Target, an archaeal rubrerythrin: MTKTEDGLKEAFAGESQARNKYEAYSRKAEKDGYTQIAKLFKAASEAERVHAKNHFENLDKIQETKENLKDAIEGEKFEHEDMYPEFVEAAKEENEDSALESFMYAMEVEKIHETLYKEALESVQNDEDLEETDIYVCQICGNTVFDEPPAACPICGYPKDEFKKVE

Starting design, an 82-residue minibinder: DKIEEFVEALRSLAKEAIDKVRNGEMDEEELFKLLFKVFLEFVLNIDDIEEYEEYFKLYIELKAELFEDLEELEEEEEERRR

Predicted complex (target, then binder):
């Protein structure tokens, strides 16, 4: 592994984190009444997304869709079977209630993602796309549903209004 | 059994707490924090993640019911104002 490849991996990780951090700062600035500063944070978040995209492309890890689906399935499976159970246990032992809840949300949602990706992989293996439908994401827990959201999210219990349509 | 005790504890808490929300003595954030604390008390010593998830799913179902109850309460108050 080269110094350049190590640098791309490190920068990709750092820029991906910065993107999400600046988006959160943008939301806070908006609540505080700093509308133009909120726009600046949002713009910086978008710039970091572009940086992360460029670095990931140079790592040459984007394969055919079938292979990317297999990679995604493996990643989601690891997260809900190995990673999040360990985090849940630690948060429970340490009495970190809010973190524990967010780990539980993520763990359950990653099971959903694995299932959805397996459906997509099966379609691609038959040379077909998924059926055209709307896709929604719960803004509380990240749950992902096709067609229309349920009256209450089965992962976090929040009402249908918390779902946002993917455009 | 322990699951029946869990469900009864959450439903009892929700009923009492919805009355306090109706009377303005508690807000929804306080209510949901309390509901989660009760969930934690029942699962504190559960080591099996699958068993833990079973309790969590029941807790989520009860939380969803509570959101519906709070929505109905808001609708009743809105109609009385008309």
């Amino acid at each position: 592994m080269t110094k350049t490849e190590d640098g791309l991996k490190e920068a990709f990780a750092g820029e991906s984190q910065a993107r999400n951090k600046y988006e959160a700062y943008s939301r806070k600035a908006e609540k505080d009444g700093y509308t133009q500063i909120a726009k600046l944070f949002k713009a910086a978040s978008e710039a970091e997304r572009v940086h992360a995209k460029n670095h990931f492309e140079n790592l040459d890890k984007i394969q055919e869709t079938k292979e990317n689906l297999k990679d995604a399935i493996e990643g989601e499976k690891f997260e809900h079977e190995d990673m999040y159970p360990e985090f849940v246990e630690a948060a429970k032992e340490e009495n970190e209630d809010s973190a524990l809840e967010s780990f539980m949300y993520a763990m359950e949602v990653e099971k959903i993602h694995e299932t959805l990706y397996k459906e997509a992989l099966e379609s691609v293996q038959n040379d077909e796309d998924l059926e055209e439908t709307d896709i929604y994401v719960c803004q509380i827990c990240g749950n992902t549903v096709f067609d229309e959201p349920p009256a209450a999210c089965p992962i976090c219990g929040y009402p249908k209004d918390e779902f946002k349509k993917v455009e | 059994d322990k699951i029946e005790e869990f469900v009864e504890a959450l439903r009892s808490l929700a009923k009492e707490a919805i009355d306090k929300v109706r009377n303005g003595e508690m807000d929804e954030e306080e209510l949901f924090k309390l509901l989660f604390k009760v969930f934690l008390e029942f699962v504190l010593n559960i080591d099996d993640i699958e068993e833990y998830e079973e309790y969590f799913k029941l807790y989520i179902e009860l939380k969803a019911e509570l959101f519906e109850d709070l929505e109905e309460l808001e609708e009743e108050e809105e109609e009385r104002r008309r």

The site combines a helical surface of the target, running from P85 to K111 with a short loop partway, and a separate loop from A152 to P159. The binder meets it mainly with its second and third helices. All structures and binding effects here are computed, and none has been measured. Each trial mutates the working design, meaning the best binder so far.

## Trial 1: position 63

Binder K63, on helix 3, forms a salt bridge with target E101 and hydrogen bonds to target Y105 and the C156 backbone. Is K to Y at position 63 predicted to make binding worse?

Result: Yes, far worse. The model cannot place this variant reliably. A bulky, neutral ring probably cannot replace the charged amine linking the target's helix and loop. K63 stays.

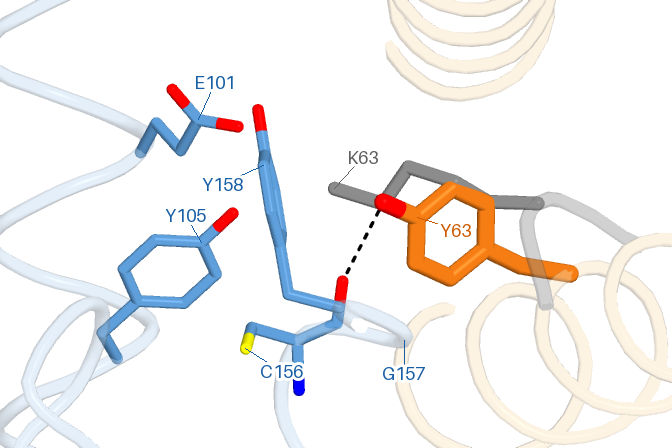
K to Y at position 63 near target E101, Y105 and C156, with the old side chain gray, the new one orange and target residues blue. Each close-up shows one of several predicted models, with close polar atoms joined by dashes; the description keeps to bonds found in a majority of the models.

## Trial 2: position 53

Binder E53, on helix 3, rests against target M107 and pairs with K111, but lies near the like-charged E108. Is E to D at position 53 a predicted upgrade?

Result: No, a downgrade, with no dependable binding geometry. Aspartate may keep the repulsion from E108 while reaching K111 less well. E53 stays.

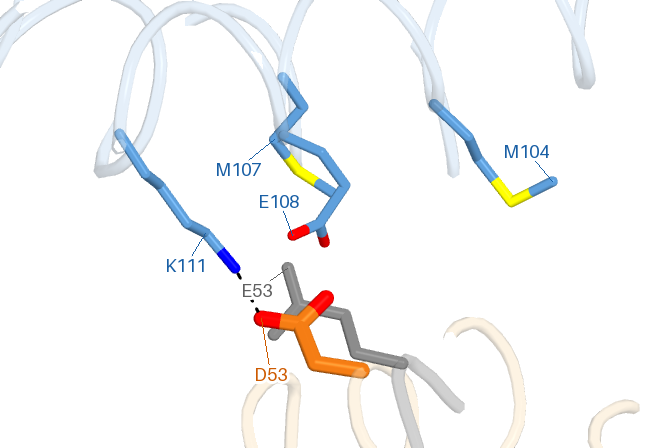
E to D at position 53, with target M107, E108 and K111.

## Trial 3: position 67

Binder F67, on helix 3, lies against target G157, Y158 and P159. With F to G at position 67, is the binder expected to be worse at binding the target?

Result: Yes, worse, and its placement is uncertain. Glycine removes the ring covering this loop and may also loosen the helix. F67 stays.

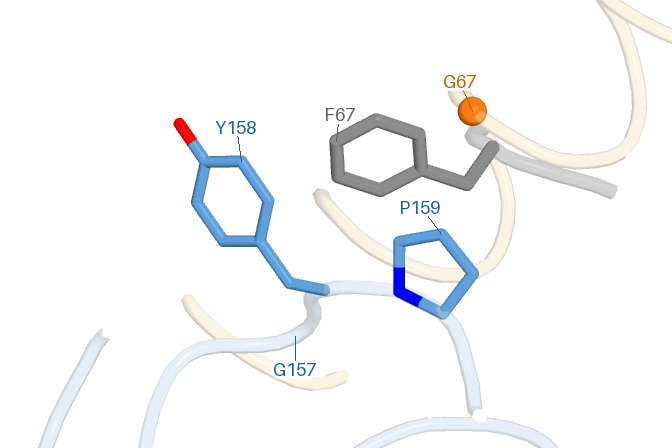
F to G at position 67, with target G157, Y158 and P159.

## Trial 4: position 59

Binder Y59, on helix 3, only grazes target E101. Does Y to I at position 59 impair predicted binding?

Result: Yes, it does, and no reliable arrangement emerges. So light a contact hardly explains the loss; the ring may support the binder's own packing. Y59 stays.

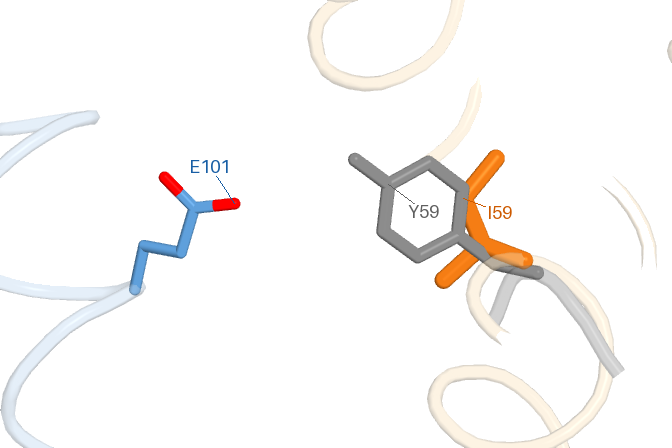
Y to I at position 59, with target E101.

## Trial 5: position 63

Binder K63 links target E101, Y105 and C156. Does K to E at position 63 give predicted binding at least as good as the working design's?

Result: No, it falls far short, with no trustworthy fit. Glutamate would likely repel E101, and it cannot donate lysine's hydrogen bonds. K63 stays.

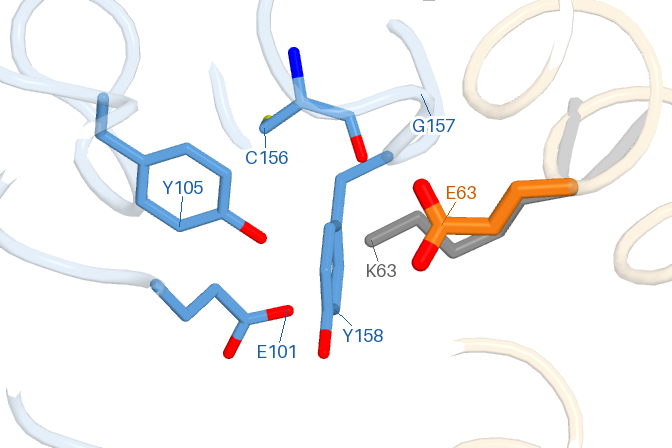
K to E at position 63, with target E101, Y105 and C156.

## Trial 6: position 63

K to R at position 63 keeps the positive charge facing target E101, Y105 and C156. Is this variant predicted to bind worse than the working design?

Result: Yes, far worse, again without a reliable placement. Charge alone seems insufficient: lysine's compact tip may fit among these partners where arginine's broad one cannot. K63 stays.

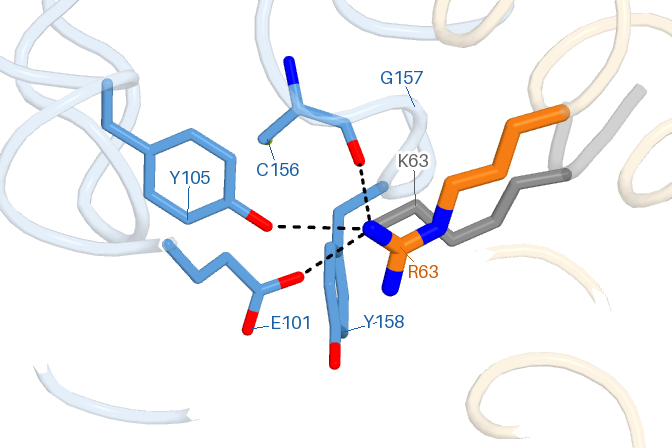
K to R at position 63, with target E101, Y105 and C156.

## Trial 7: position 53

Binder E53 sits on target M107, between the attraction of K111 and the repulsion of E108. Is E to Q at position 53 an upgrade in predicted binding?

Result: No, a sideways move. Glutamine touches target M107 and E108 and hydrogen bonds to E108 and K111. Losing the repulsion plausibly offsets losing the salt bridge. E53 stays.

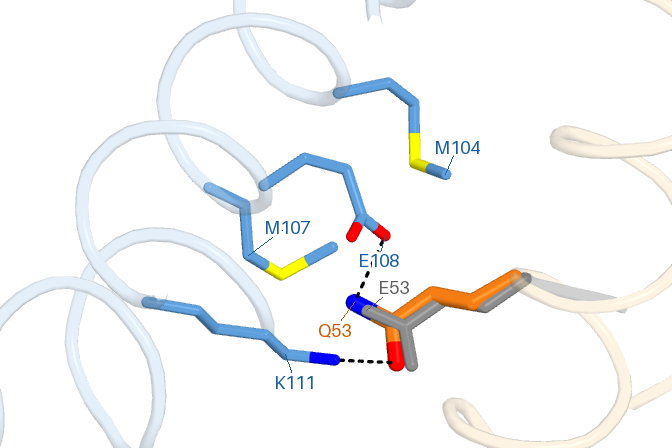
E to Q at position 53, with target M107, E108 and K111.

## Trial 8: position 44

Binder L44, on helix 2, just brushes target K92. With L to K at position 44, is the binder modelled as worse at binding the target?

Result: No, it is better. Lysine also only brushes K92, so direct contacts do not explain the gain. A positive charge may suit this generally acidic target surface. K44 joins the working design.

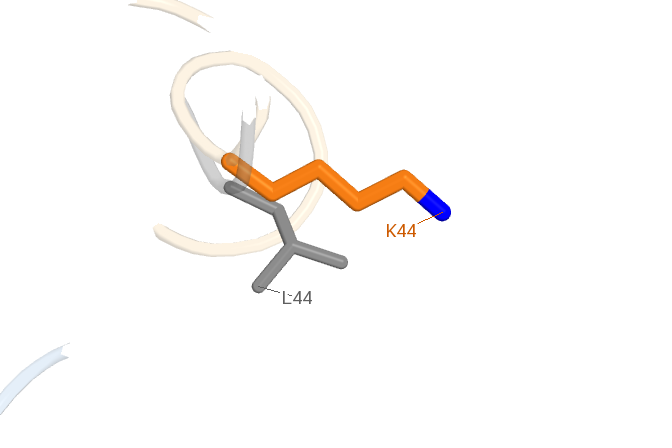
L to K at position 44, with no target residue near enough to draw.

## Trial 9: position 52

Binder Y52, on helix 3, presses against target K92 and M104. Does Y to V at position 52 impair predicted binding?

Result: No, it improves it. Valine keeps only the M104 contact. Binder L40 shifts from target D97 to K92, and binder K44 gains a hydrogen bond to target N95. Less favorably, binder D47 nears the like-charged target E89, and binder Y59 loses a hydrogen bond that the working design makes to target E101. The smaller side chain may let helix 2 settle better. V52 is carried forward.

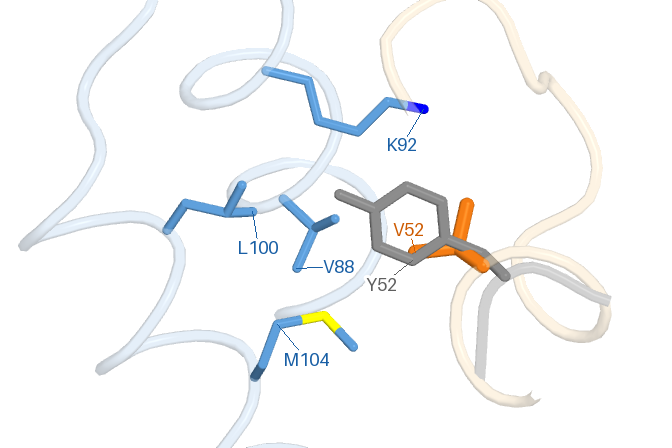
Y to V at position 52, with target V88, K92, L100 and M104.

## Trial 10: position 57

Binder K57, on helix 3, has no lasting contact with the target. Does K to R at position 57 at least equal the working design in predicted binding?

Result: Yes, it roughly matches it. Arginine finds no steady partner either, which probably explains why little changes. K57 stays.

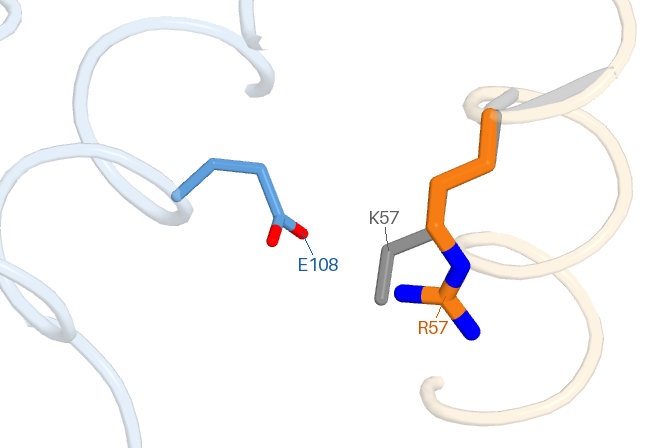
K to R at position 57, with target E108.

## Trial 11: position 49

Binder I49, early in helix 3, nestles against target P85, V88 and M107. Is I to W at position 49 expected to make binding worse?

Result: Yes, far worse. Tryptophan trades target P85 for M104, while binder V52 loses target M104 and binder E53 loses target M107. Binder F56 and K57 gain contacts with target E108, and binder Y59 bonds to target E101, but these do not compensate. The large ring probably pushes its neighbors off the hydrophobic patch. I49 stays.

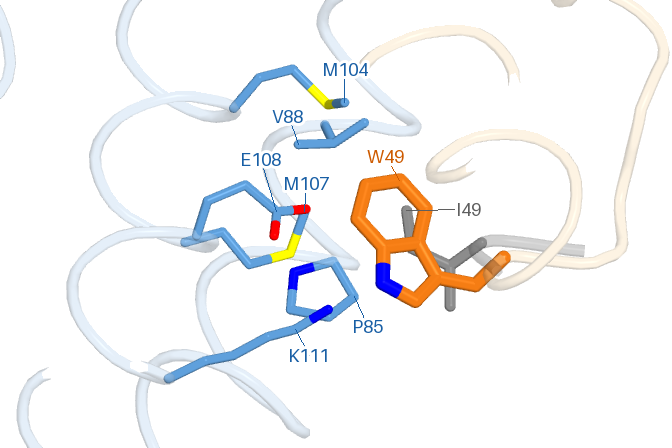
I to W at position 49, with target P85, V88, M104 and M107.

## Trial 12: position 60

Binder I60, on helix 3, fits against target I155 and C156. Is I to F at position 60 a predicted upgrade?

Result: No, a large downgrade. Phenylalanine keeps both partners, and binder F56 reaches target E108, but binder A64 loses target G157. The added bulk may prop the helix away from the loop. I60 stays.

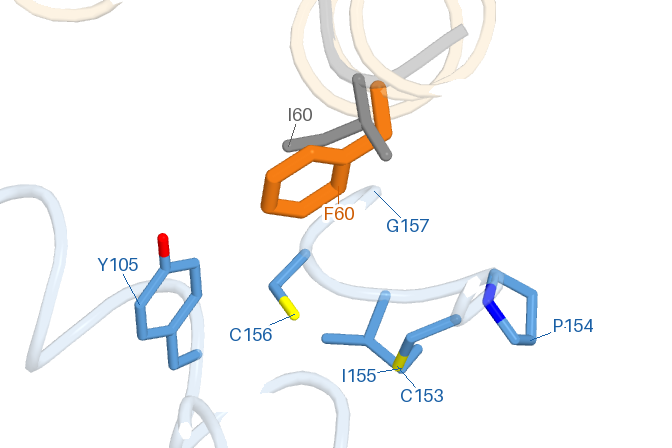
I to F at position 60, with target I155, C156 and G157.

## Trial 13: position 36

Binder F36, on helix 2, lies against target D97, L100 and E101. With F to L at position 36, is the binder predicted to be worse at binding the target?

Result: No, it is better. Leucine keeps D97 and E101 but gives up L100. Binder F39 and L40 now cover target L100, and L40 regains target D97. Removing the ring probably lets these neighbors move closer. L36 joins the working design.

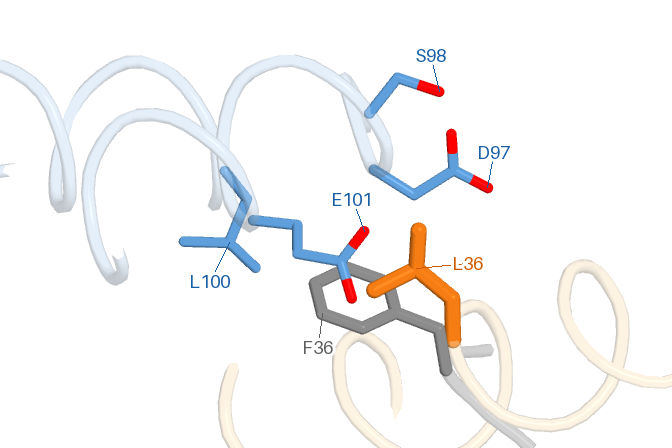
F to L at position 36, with target D97, L100 and E101.

## Trial 14: position 37

Binder K37, on helix 2, forms a salt bridge with target D97. Does K to S at position 37 impair modelled binding?

Result: No, it stays about the same. Serine makes only glancing contact with D97, suggesting that the salt bridge adds little, perhaps because water competes for both charges. K37 stays.

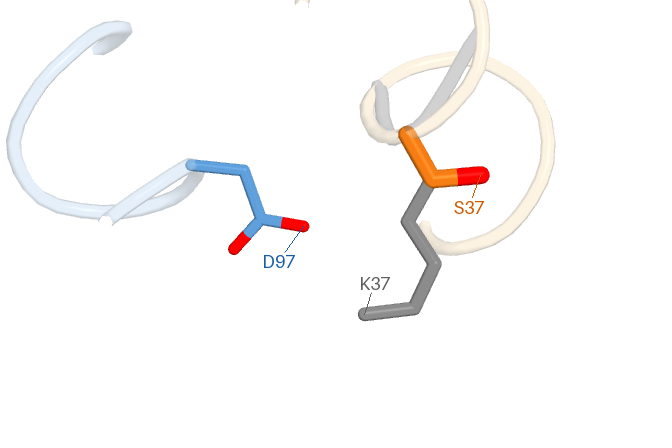
K to S at position 37, with target D97.

## Trial 15: position 53

Binder E53 touches target M107 and the like-charged E108, and pairs with K111. Does E to S at position 53 keep predicted binding at or above the working design's level?

Result: Yes, it about matches it. Serine hydrogen bonds to target E108 and K111, binder E50 takes over the salt bridge to K111, and binder F56 reaches E108. Since serine is tolerated, aspartate's earlier loss probably reflects a poorly placed charge more than shortness alone. E53 stays.

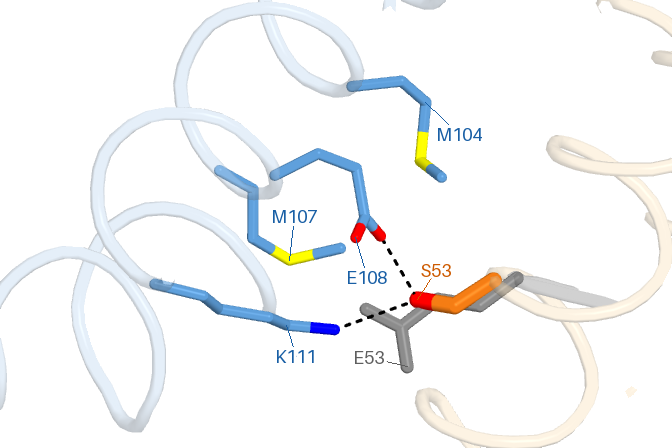
E to S at position 53, with target M107, E108 and K111.

## The best design

The overall best carries L to K at position 44, Y to V at position 52 and F to L at position 36. It is predicted to bind far better than the start, with a confidently modelled interface.

Its sequence: DKIEEFVEALRSLAKEAIDKVRNGEMDEEELFKLLLKVFLEFVKNIDDIEEVEEYFKLYIELKAELFEDLEELEEEEEERRR

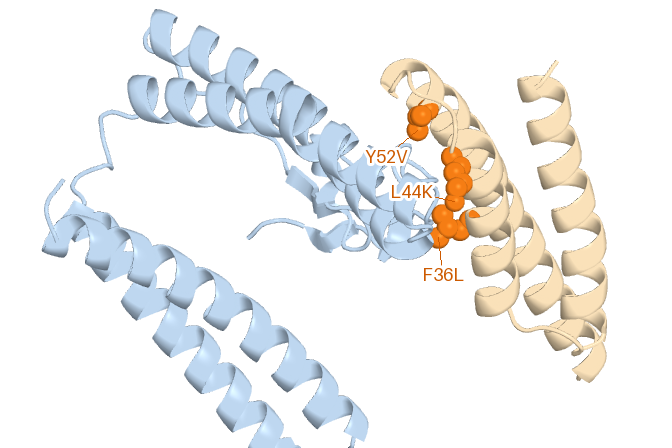
The final complex, target pale blue and binder pale orange, with side chains that differ from the start as orange spheres.

## What does this target want from a binder?

The predictions favor lysine at binder position 63, joining target E101, Y105 and C156; tyrosine, glutamate and arginine all fare far worse. They also favor keeping binder F67 over the target's G157 to P159 loop, and binder Y59 beside target E101. Binder F56 covers target M104 and Y105, though no trial tests it.

Elsewhere, the predictions favor moderately sized hydrophobic side chains: binder I49 on target P85, V88 and M107, V52 on target M104, I60 on target I155 and C156, and L36 near target D97 and E101. Aromatic rings do worse at each of these positions. Lysine is preferred over leucine at binder position 44.

There is more freedom at binder position 37, which accepts serine, and 57, which accepts arginine. Binder position 53, facing target E108 and K111, accepts glutamate, glutamine or serine, but the predictions argue against aspartate.